# Mutating a nanobody against an archaeal ArsR-type protein

The target is an archaeal HTH arsR-type domain-containing protein.

Target sequence: MNYFICMDYDMLAFVKDGKYRIKVLQYLRDNPRLSSEIASYLAIKPASTSRILRDLKDKGLVNSISENTRTVLYSLSDKGKKILEVLK

Starting nanobody (numbered sequentially along the chain): QVQLVESGGGVVQAGGSLRLSCAASGSLSNIKFYAWYRQAPGNVRRLVAAIAARNGLANYEDSVRGRFTISRDNAENTVSLQMNSLKPEDTAIYYCNVIEQRPGTGPSSYSWGQGTQVTVSS

Predicted structure:
Amino acid sequence: MNYFICMDYDMLAFVKDGKYRIKVLQYLRDNPRLSSEIASYLAIKPASTSRILRDLKDKGLVNSISENTRTVLYSLSDKGKKILEVLK
Amino acid sequence: QVQLVESGGGVVQAGGSLRLSCAASGSLSNIKFYAWYRQAPGNVRRLVAAIAARNGLANYEDSVRGRFTISRDNAENTVSLQMNSLKPEDTAIYYCNVIEQRPGTGPSSYSWGQGTQVTVSS
């Protein structure tokens, strides 16, 4: 089994499985966004946005820094950029 | 509003170092993040590094991690980018940026400097 092929398949399935995962990665492609900006962009509740972002961060597709508990800046990781290249 | 003035750009050979500096002035109380972005020829402007104003936590684009260091001096209201082990692919216009957010759920506001050119020759 080719390591590269297995990793791409598992990650592609993960990204495609969520209703908003691809949209979030695309929104972060060029610039970081606050969690509040992402929630507004998706037109969903902050709690739902937080779950999506946690899942993406756990998979190493986004990075984050918190200014405080309410204010978190998210950016696309290199791994996240590579997945978007494969999906397009 | 926030005014930003960058300095420190220039031409350097590959493997060299530069230190960029950005002075912030004006109404600074709502700043949440300071950041450096860069725009390479033919590309969109992209994040290089960001630092949280209150707690100093920093994040870096993977391609610069370990080579670049973002830092902030609260007393002088400056943010700096130390760039070591420079590569030709680091050639870009570098922009200082602040992200402001009013209390509550108010919209974010972005302020940008004019940019400073960094050129890394091979």

No binding is measured here; every structure and outcome comes from a computer prediction.

## 1. A53K

A53K, in the binder's CDR2, gives a predicted gain over the starting design. Alanine and lysine both only graze target E67, and binder N55 loses its hydrogen bond to the E67 backbone. A positive charge near that glutamate may help, but the contacts do not explain the gain. This variant becomes the reference, the design that further mutations build on and are compared with.

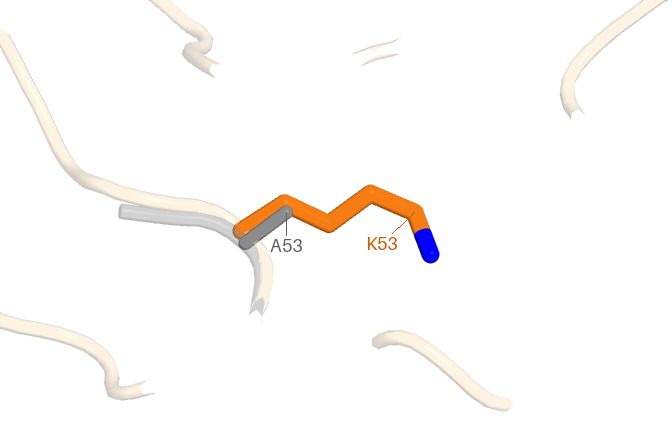
A53K, with no target residue near enough to draw; close-ups show the old side chain in gray, the new in orange and target residues in blue. These views use one predicted model apiece and draw its polar contacts as dashes; the description keeps to bonds found in a majority of the models.

## 2. K32R/A52S

K32R/A52S is predicted to be tolerated, with no real gain. In CDR1, arginine lies against target E67 and T71 just as lysine does, preserving a long, positive side chain. In CDR2, serine only brushes target I65, S66 and E67, where alanine rests on E67. The reference stays.

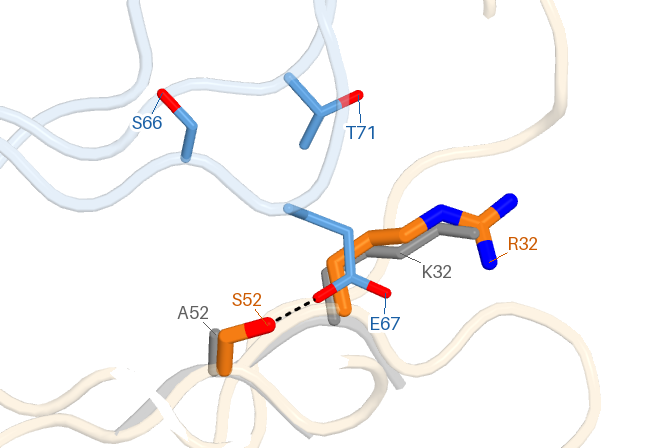
K32R/A52S with target S66, E67 and T71.

## 3. F33N/A50H/Y110R

With F33N/A50H/Y110R, the modelled interface deteriorates. Binder F33 in CDR1 covers target L34, I65, E67, T71 and L73, a largely hydrophobic patch, while the small, polar asparagine makes no lasting contact.

H50 in CDR2 settles against target I65, and R110 in CDR3 replaces a hydrogen bond to target E37 with a salt bridge. The pose shifts, and binder N55 and N59 lose their hydrogen bonds to target S66 and S75. Losing the ring is a plausible cause, though this triple cannot isolate it.

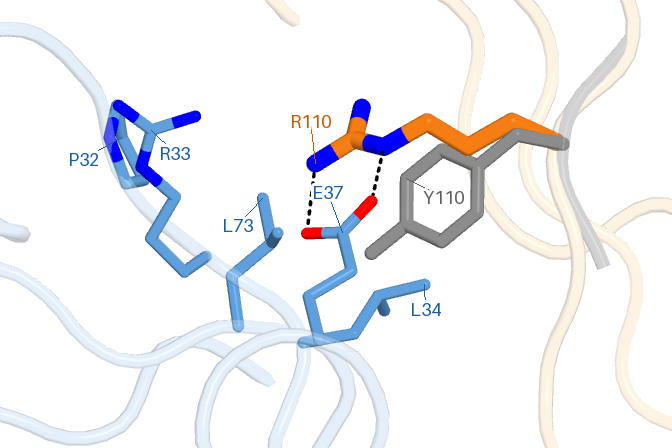
Y110R with target P32, R33, L34, E37 and L73, the old binder laid onto the new pose.

## 4. K32G

K32G brings a large predicted loss. Lysine rests on target E67 and T71, whereas glycine hardly reaches E67, and binder Q101 also loses its hydrogen bonds to target S36 and T71. Removing the side chain probably costs packing and may loosen CDR1 as well.

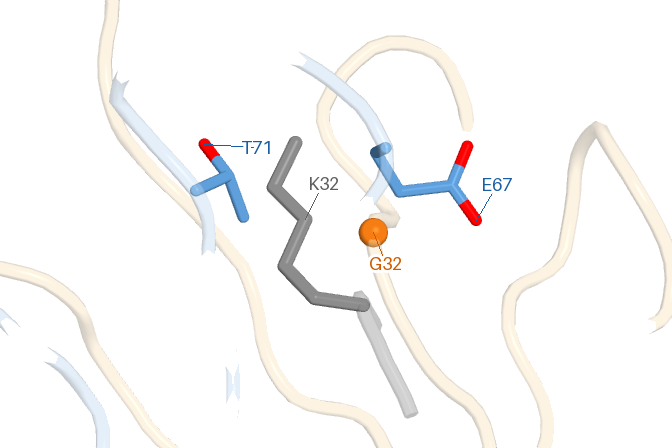
K32G with target E67 and T71.

## 5. N55S/S109P

N55S/S109P is predicted to be advantageous. In CDR2, serine keeps asparagine's hydrogen bond to the backbone of target S66 and adds bonds to E67, including one through its own backbone. The shorter side chain may let the loop fit this target strand more closely.

Position 109 in CDR3 has no steady contact before or after, though proline could stiffen the loop. Both mutations enter the reference, despite lost contacts from binder K32, Q101 and Y110.

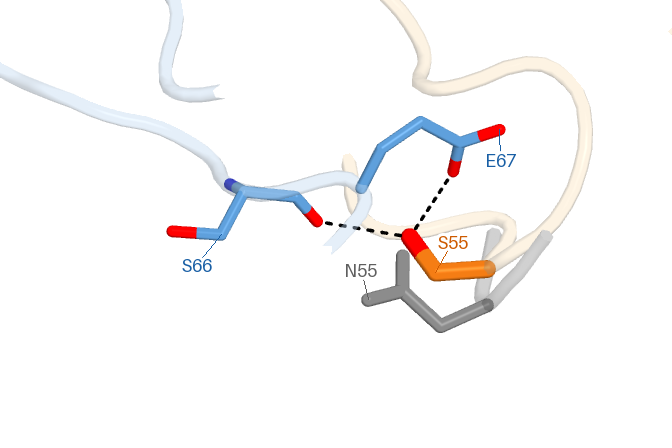
N55S with target S66 and E67.

## 6. R54K

R54K leaves the score about level. Binder position 54 hydrogen-bonds to target E67 through its backbone, which lysine does just as well as arginine. The reference keeps R54.

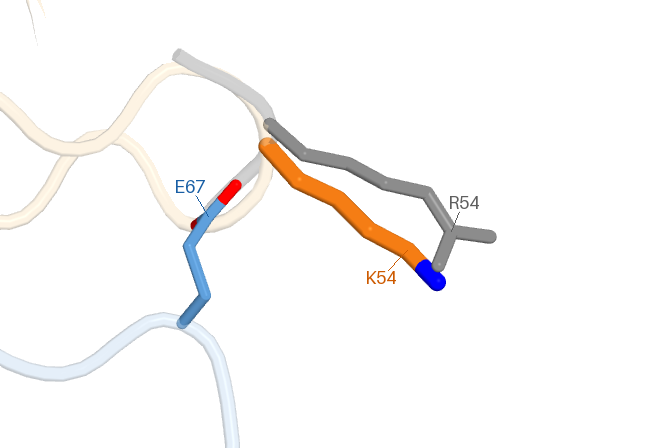
R54K with target E67.

## 7. G106P

G106P makes little predicted difference. This CDR3 glycine only skims target E37 and S40, and proline has no persistent contact, so there seems little at stake here. The mutation is not kept.

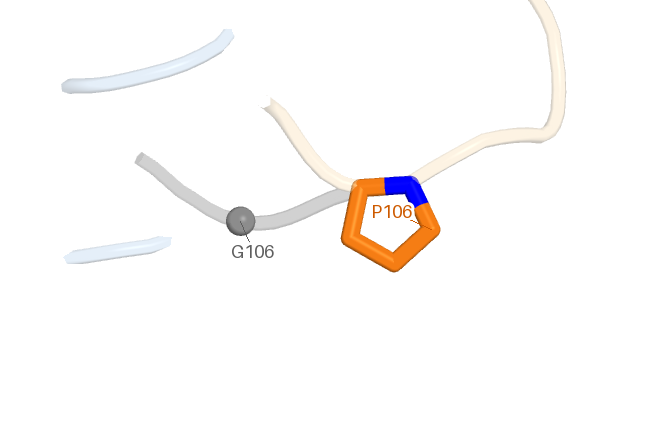
G106P, with the old binder laid onto the new pose and no target residue close enough to draw.

## 8. R54G/L57D/G106R

The modelled interface improves with R54G/L57D/G106R. In CDR2, aspartate 57 retains leucine's packing against target I65 and adds a hydrogen bond to the S66 backbone. An exposed strand backbone offers polar groups that a leucine side chain cannot pair with.

G54 keeps the backbone bond to target E67, and binder S55 now rests against E67 while F33 loses that contact. R106 finds no steady partner. The new bond from D57 is an appealing explanation, but the credit cannot be divided. All three mutations join the reference.

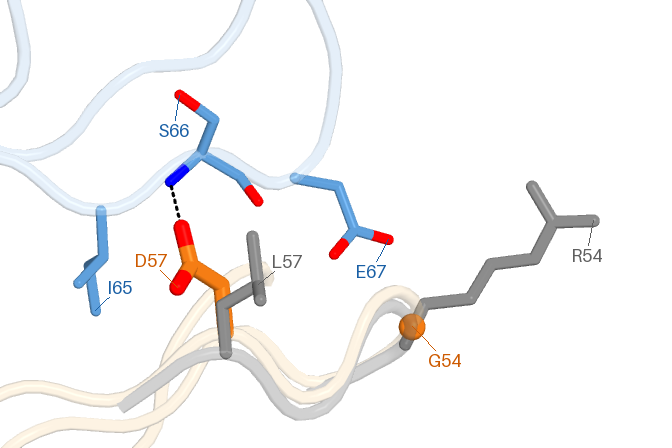
L57D and R54G with target I65, S66 and E67.

## 9. A52K/D57F/N59T

A52K/D57F/N59T is predicted to be severely damaging. In the reference, these CDR2 residues line one target strand: A52 against E67, D57 against I65 and S66, and N59 against N63. The variant has no reliable pose from which to read new contacts. Lysine may crowd a small space, and phenylalanine cannot make aspartate's hydrogen bond, but neither is tested alone.

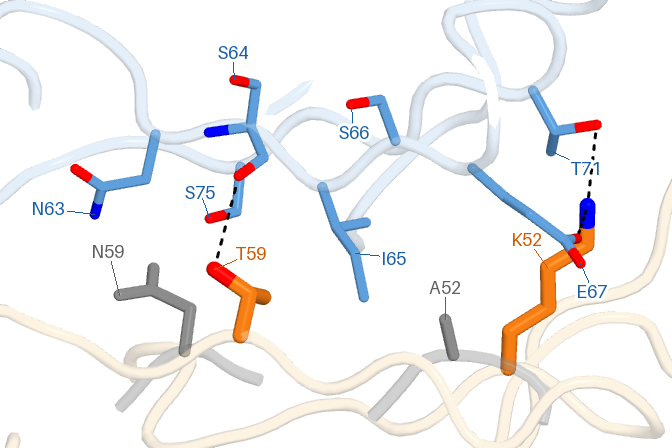
A52K and N59T with the target's N63 to E67, T71 and S75.

## 10. K53N/I99L

K53N/I99L is inferior by the score. Asparagine 53, like lysine, scarcely meets target E67, though the positive charge is gone. In CDR3, isoleucine 99 sits on target L34 and L73, while leucine moves to P32 and L73. The two are equally large but branch differently, so shape may matter here. Either mutation could be responsible.

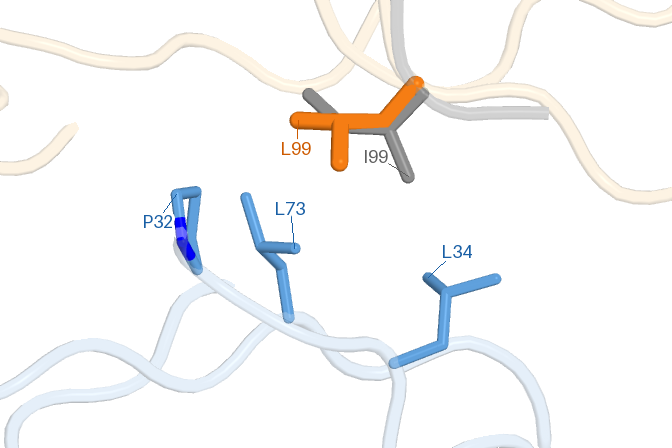
I99L with target P32, L34 and L73.

## 11. F33L

F33L alone causes a large predicted loss. The binder's phenylalanine spans target L34, I65, T71, V72 and L73, but leucine reaches only S66 and T71. Binder S55 also loses its hydrogen bonds to target S66 and E67, and new packing by binder K32, A50 and N59 does not compensate. Being hydrophobic is apparently not enough; the broad, flat ring seems to fill the patch and help position CDR2.

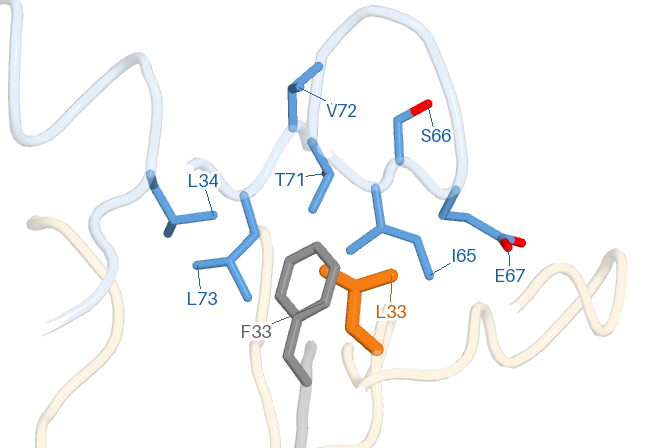
F33L with target L34, I65 to E67, and T71 to L73.

## 12. F33L/I99M

With F33L/I99M, the modelled interface deteriorates sharply. The binder's F33 and I99 share target L34 and L73, so both sides of one hydrophobic cluster change together, and no dependable pose emerges. Since F33L is very costly by itself, this shows only that the flexible methionine does not rescue it.

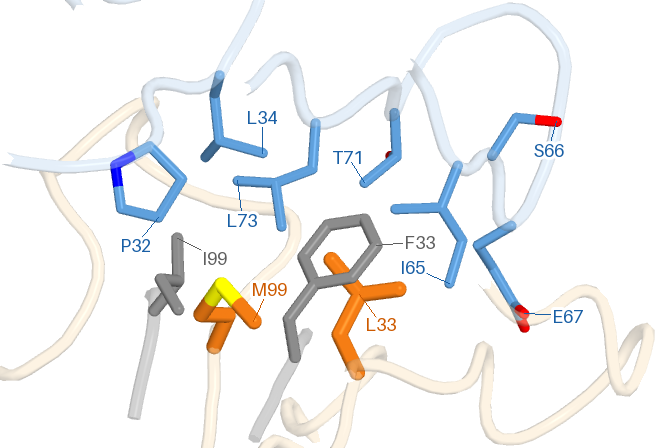
F33L/I99M with target P32, L34, I65 to E67, T71 and L73.

## 13. A50R/G54P/S55D

A50R/G54P/S55D is far inferior by the score. The model cannot place it with confidence, leaving only chemical inferences about these CDR2 changes. Arginine puts bulk and charge where A50 lightly meets the hydrophobic target residues I65 and L73. Proline restricts the backbone that G54 uses to bond to target E67, and aspartate 55 brings a negative charge beside that glutamate.

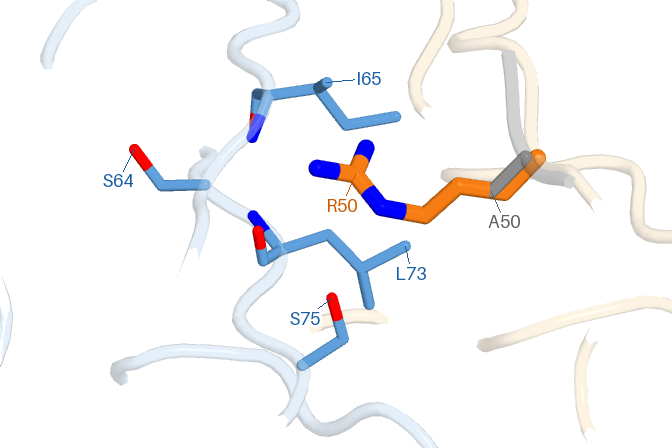
A50R with target S64, I65, L73 and S75, the variant laid onto the earlier design's pose.

## 14. I99L/E100V

I99L/E100V gives a predicted loss. Leucine 99 again trades target L34 for P32 while keeping L73. Next door in CDR3, glutamate 100 only brushes target L34, and valine makes no steady contact. The same shift in both I99L variants suggests that isoleucine fits better, although I99L always comes with a second mutation.

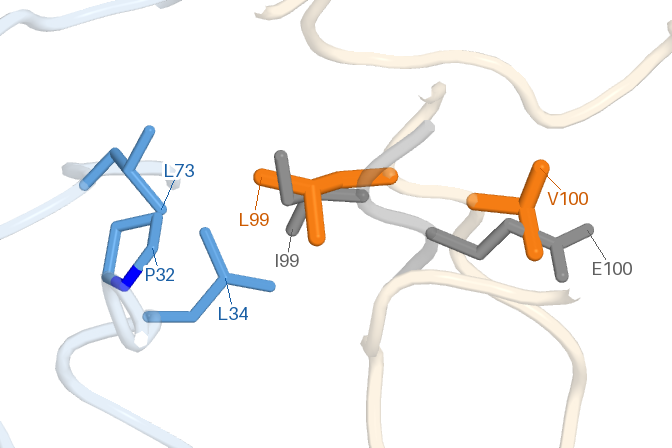
I99L/E100V with target P32, L34 and L73.

## 15. F33Y/S55Y

For F33Y/S55Y the predicted loss is large, and no trustworthy pose remains. Tyrosine 33 keeps the ring but adds a hydroxyl that may be hard to accommodate among target L34, I65 and L73. Tyrosine 55 is far bulkier than the serine nestled against target S66 and E67. Either could disrupt the fit.

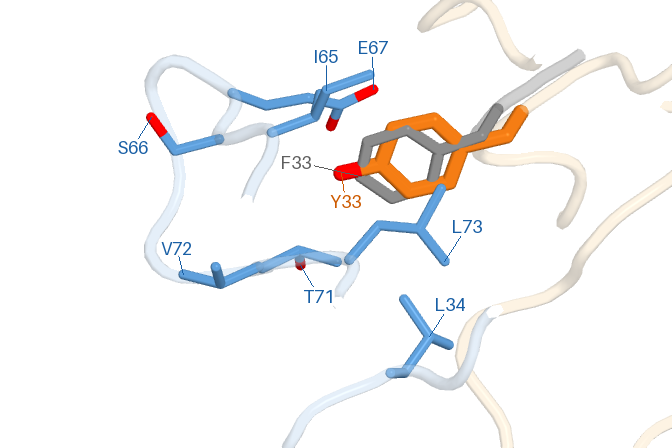
F33Y with target L34, I65 to E67, and T71 to L73.

## 16. K32I

K32I is predicted to be tolerated, scoring much like the reference. Lysine here contacts target T71, and isoleucine covers both T71 and E67. CDR3 picks up hydrogen bonds to target P32, E37 and S40, while binder Q101 leaves target L34. Taken with the arginine and glycine variants, this suggests that position 32 needs some bulk more than a charge. K32 stays.

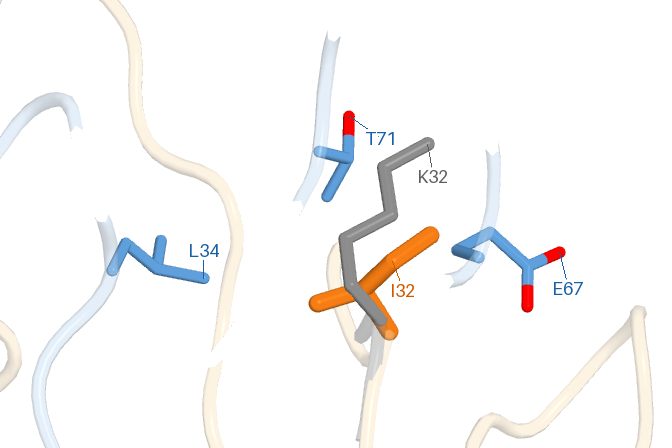
K32I with target L34, E67 and T71.

## 17. K53L/D57F

The modelled interface deteriorates greatly with K53L/D57F. Leucine 53 remains at the fringe of target E67, without lysine's charge. Phenylalanine 57 still lies on target I65 but loses the hydrogen bond to the S66 backbone. Both variants carrying D57F fare very poorly, which points to the value of that bond, though K53L also removes a residue that helped earlier.

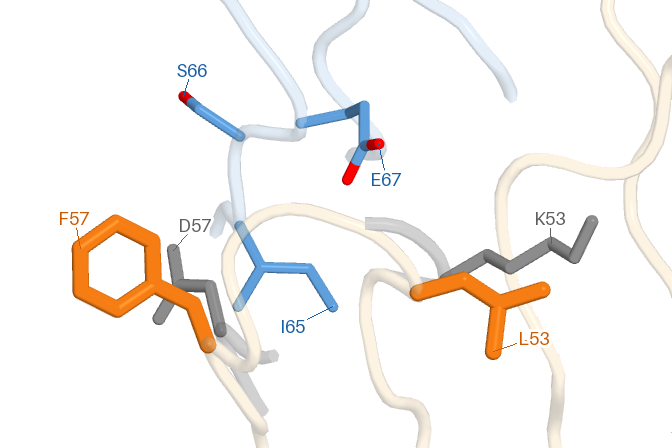
D57F and K53L with target I65, S66 and E67.

## 18. F33S

F33S is predicted to be highly damaging. Serine only just reaches target I65 and L73, leaving most of the patch under the phenylalanine uncovered. A new contact between binder T105 and target S40 does not make up for it. As with F33L, the loss of the ring's broad nonpolar surface is the likely reason.

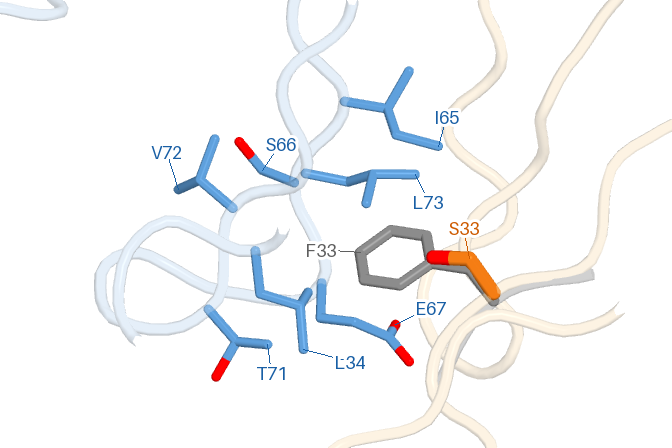
F33S with target L34, I65 to E67, and T71 to L73.

## 19. N59D

N59D is neither superior nor inferior by the score. The binder's asparagine leans on target N63, while the similarly shaped aspartate only grazes N63 and I65. That contact seems to contribute little, and the reference is unchanged.

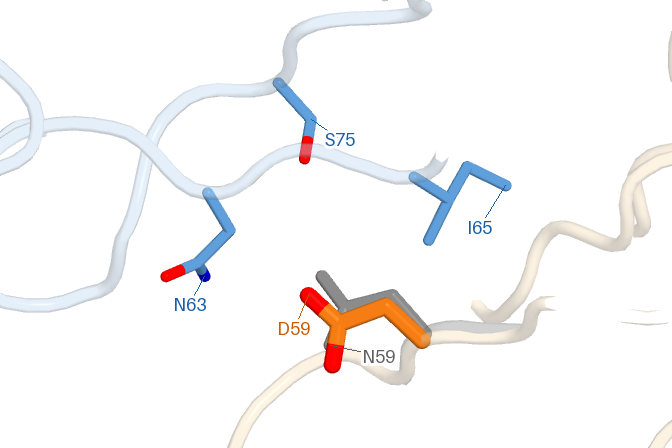
N59D with target N63, I65 and S75.

## The final design and what the target wants

The best design is variant 8, carrying A53K/R54G/N55S/L57D/G106R/S109P. It is far superior to the start by the score, and its interface is predicted with confidence.

Final nanobody: QVQLVESGGGVVQAGGSLRLSCAASGSLSNIKFYAWYRQAPGNVRRLVAAIAKGSGDANYEDSVRGRFTISRDNAENTVSLQMNSLKPEDTAIYYCNVIEQRPGTRPSPYSWGQGTQVTVSS

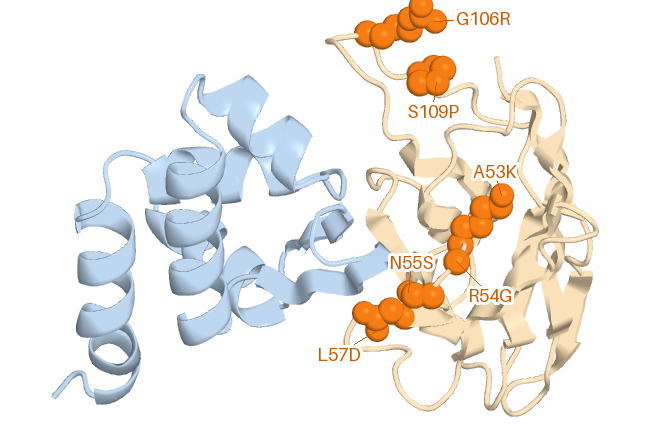
The final complex, with the target in pale blue, the binder in pale orange and side chains that differ from the start as orange spheres.

The predictions favor, above all, phenylalanine at binder position 33, spread over target L34, I65, T71, V72 and L73. Beside it they appear to prefer isoleucine at 99, against target L34 and L73. Binder position 32 wants a substantial side chain on target T71, and lysine, arginine and isoleucine all serve. Framework Y37 and L47 also rest on target P32, but are untested.

Along the target's I65 to E67 strand, the predictions favor a compact CDR2 that makes hydrogen bonds: a small residue at 52, a backbone bond from 54, serine at 55 and aspartate at 57. The evidence for these comes mostly from combined mutations. Lysine at 53 is favored too, though no firm contact explains why. Binder positions 59 and 106 look more forgiving.

The clearest things to avoid are replacing F33 and stripping position 32 down to glycine. Bulky residues at binder positions 50, 52 and 55, phenylalanine at 57 and proline at 54 are also suspect, since they appear only in combinations predicted to be damaging.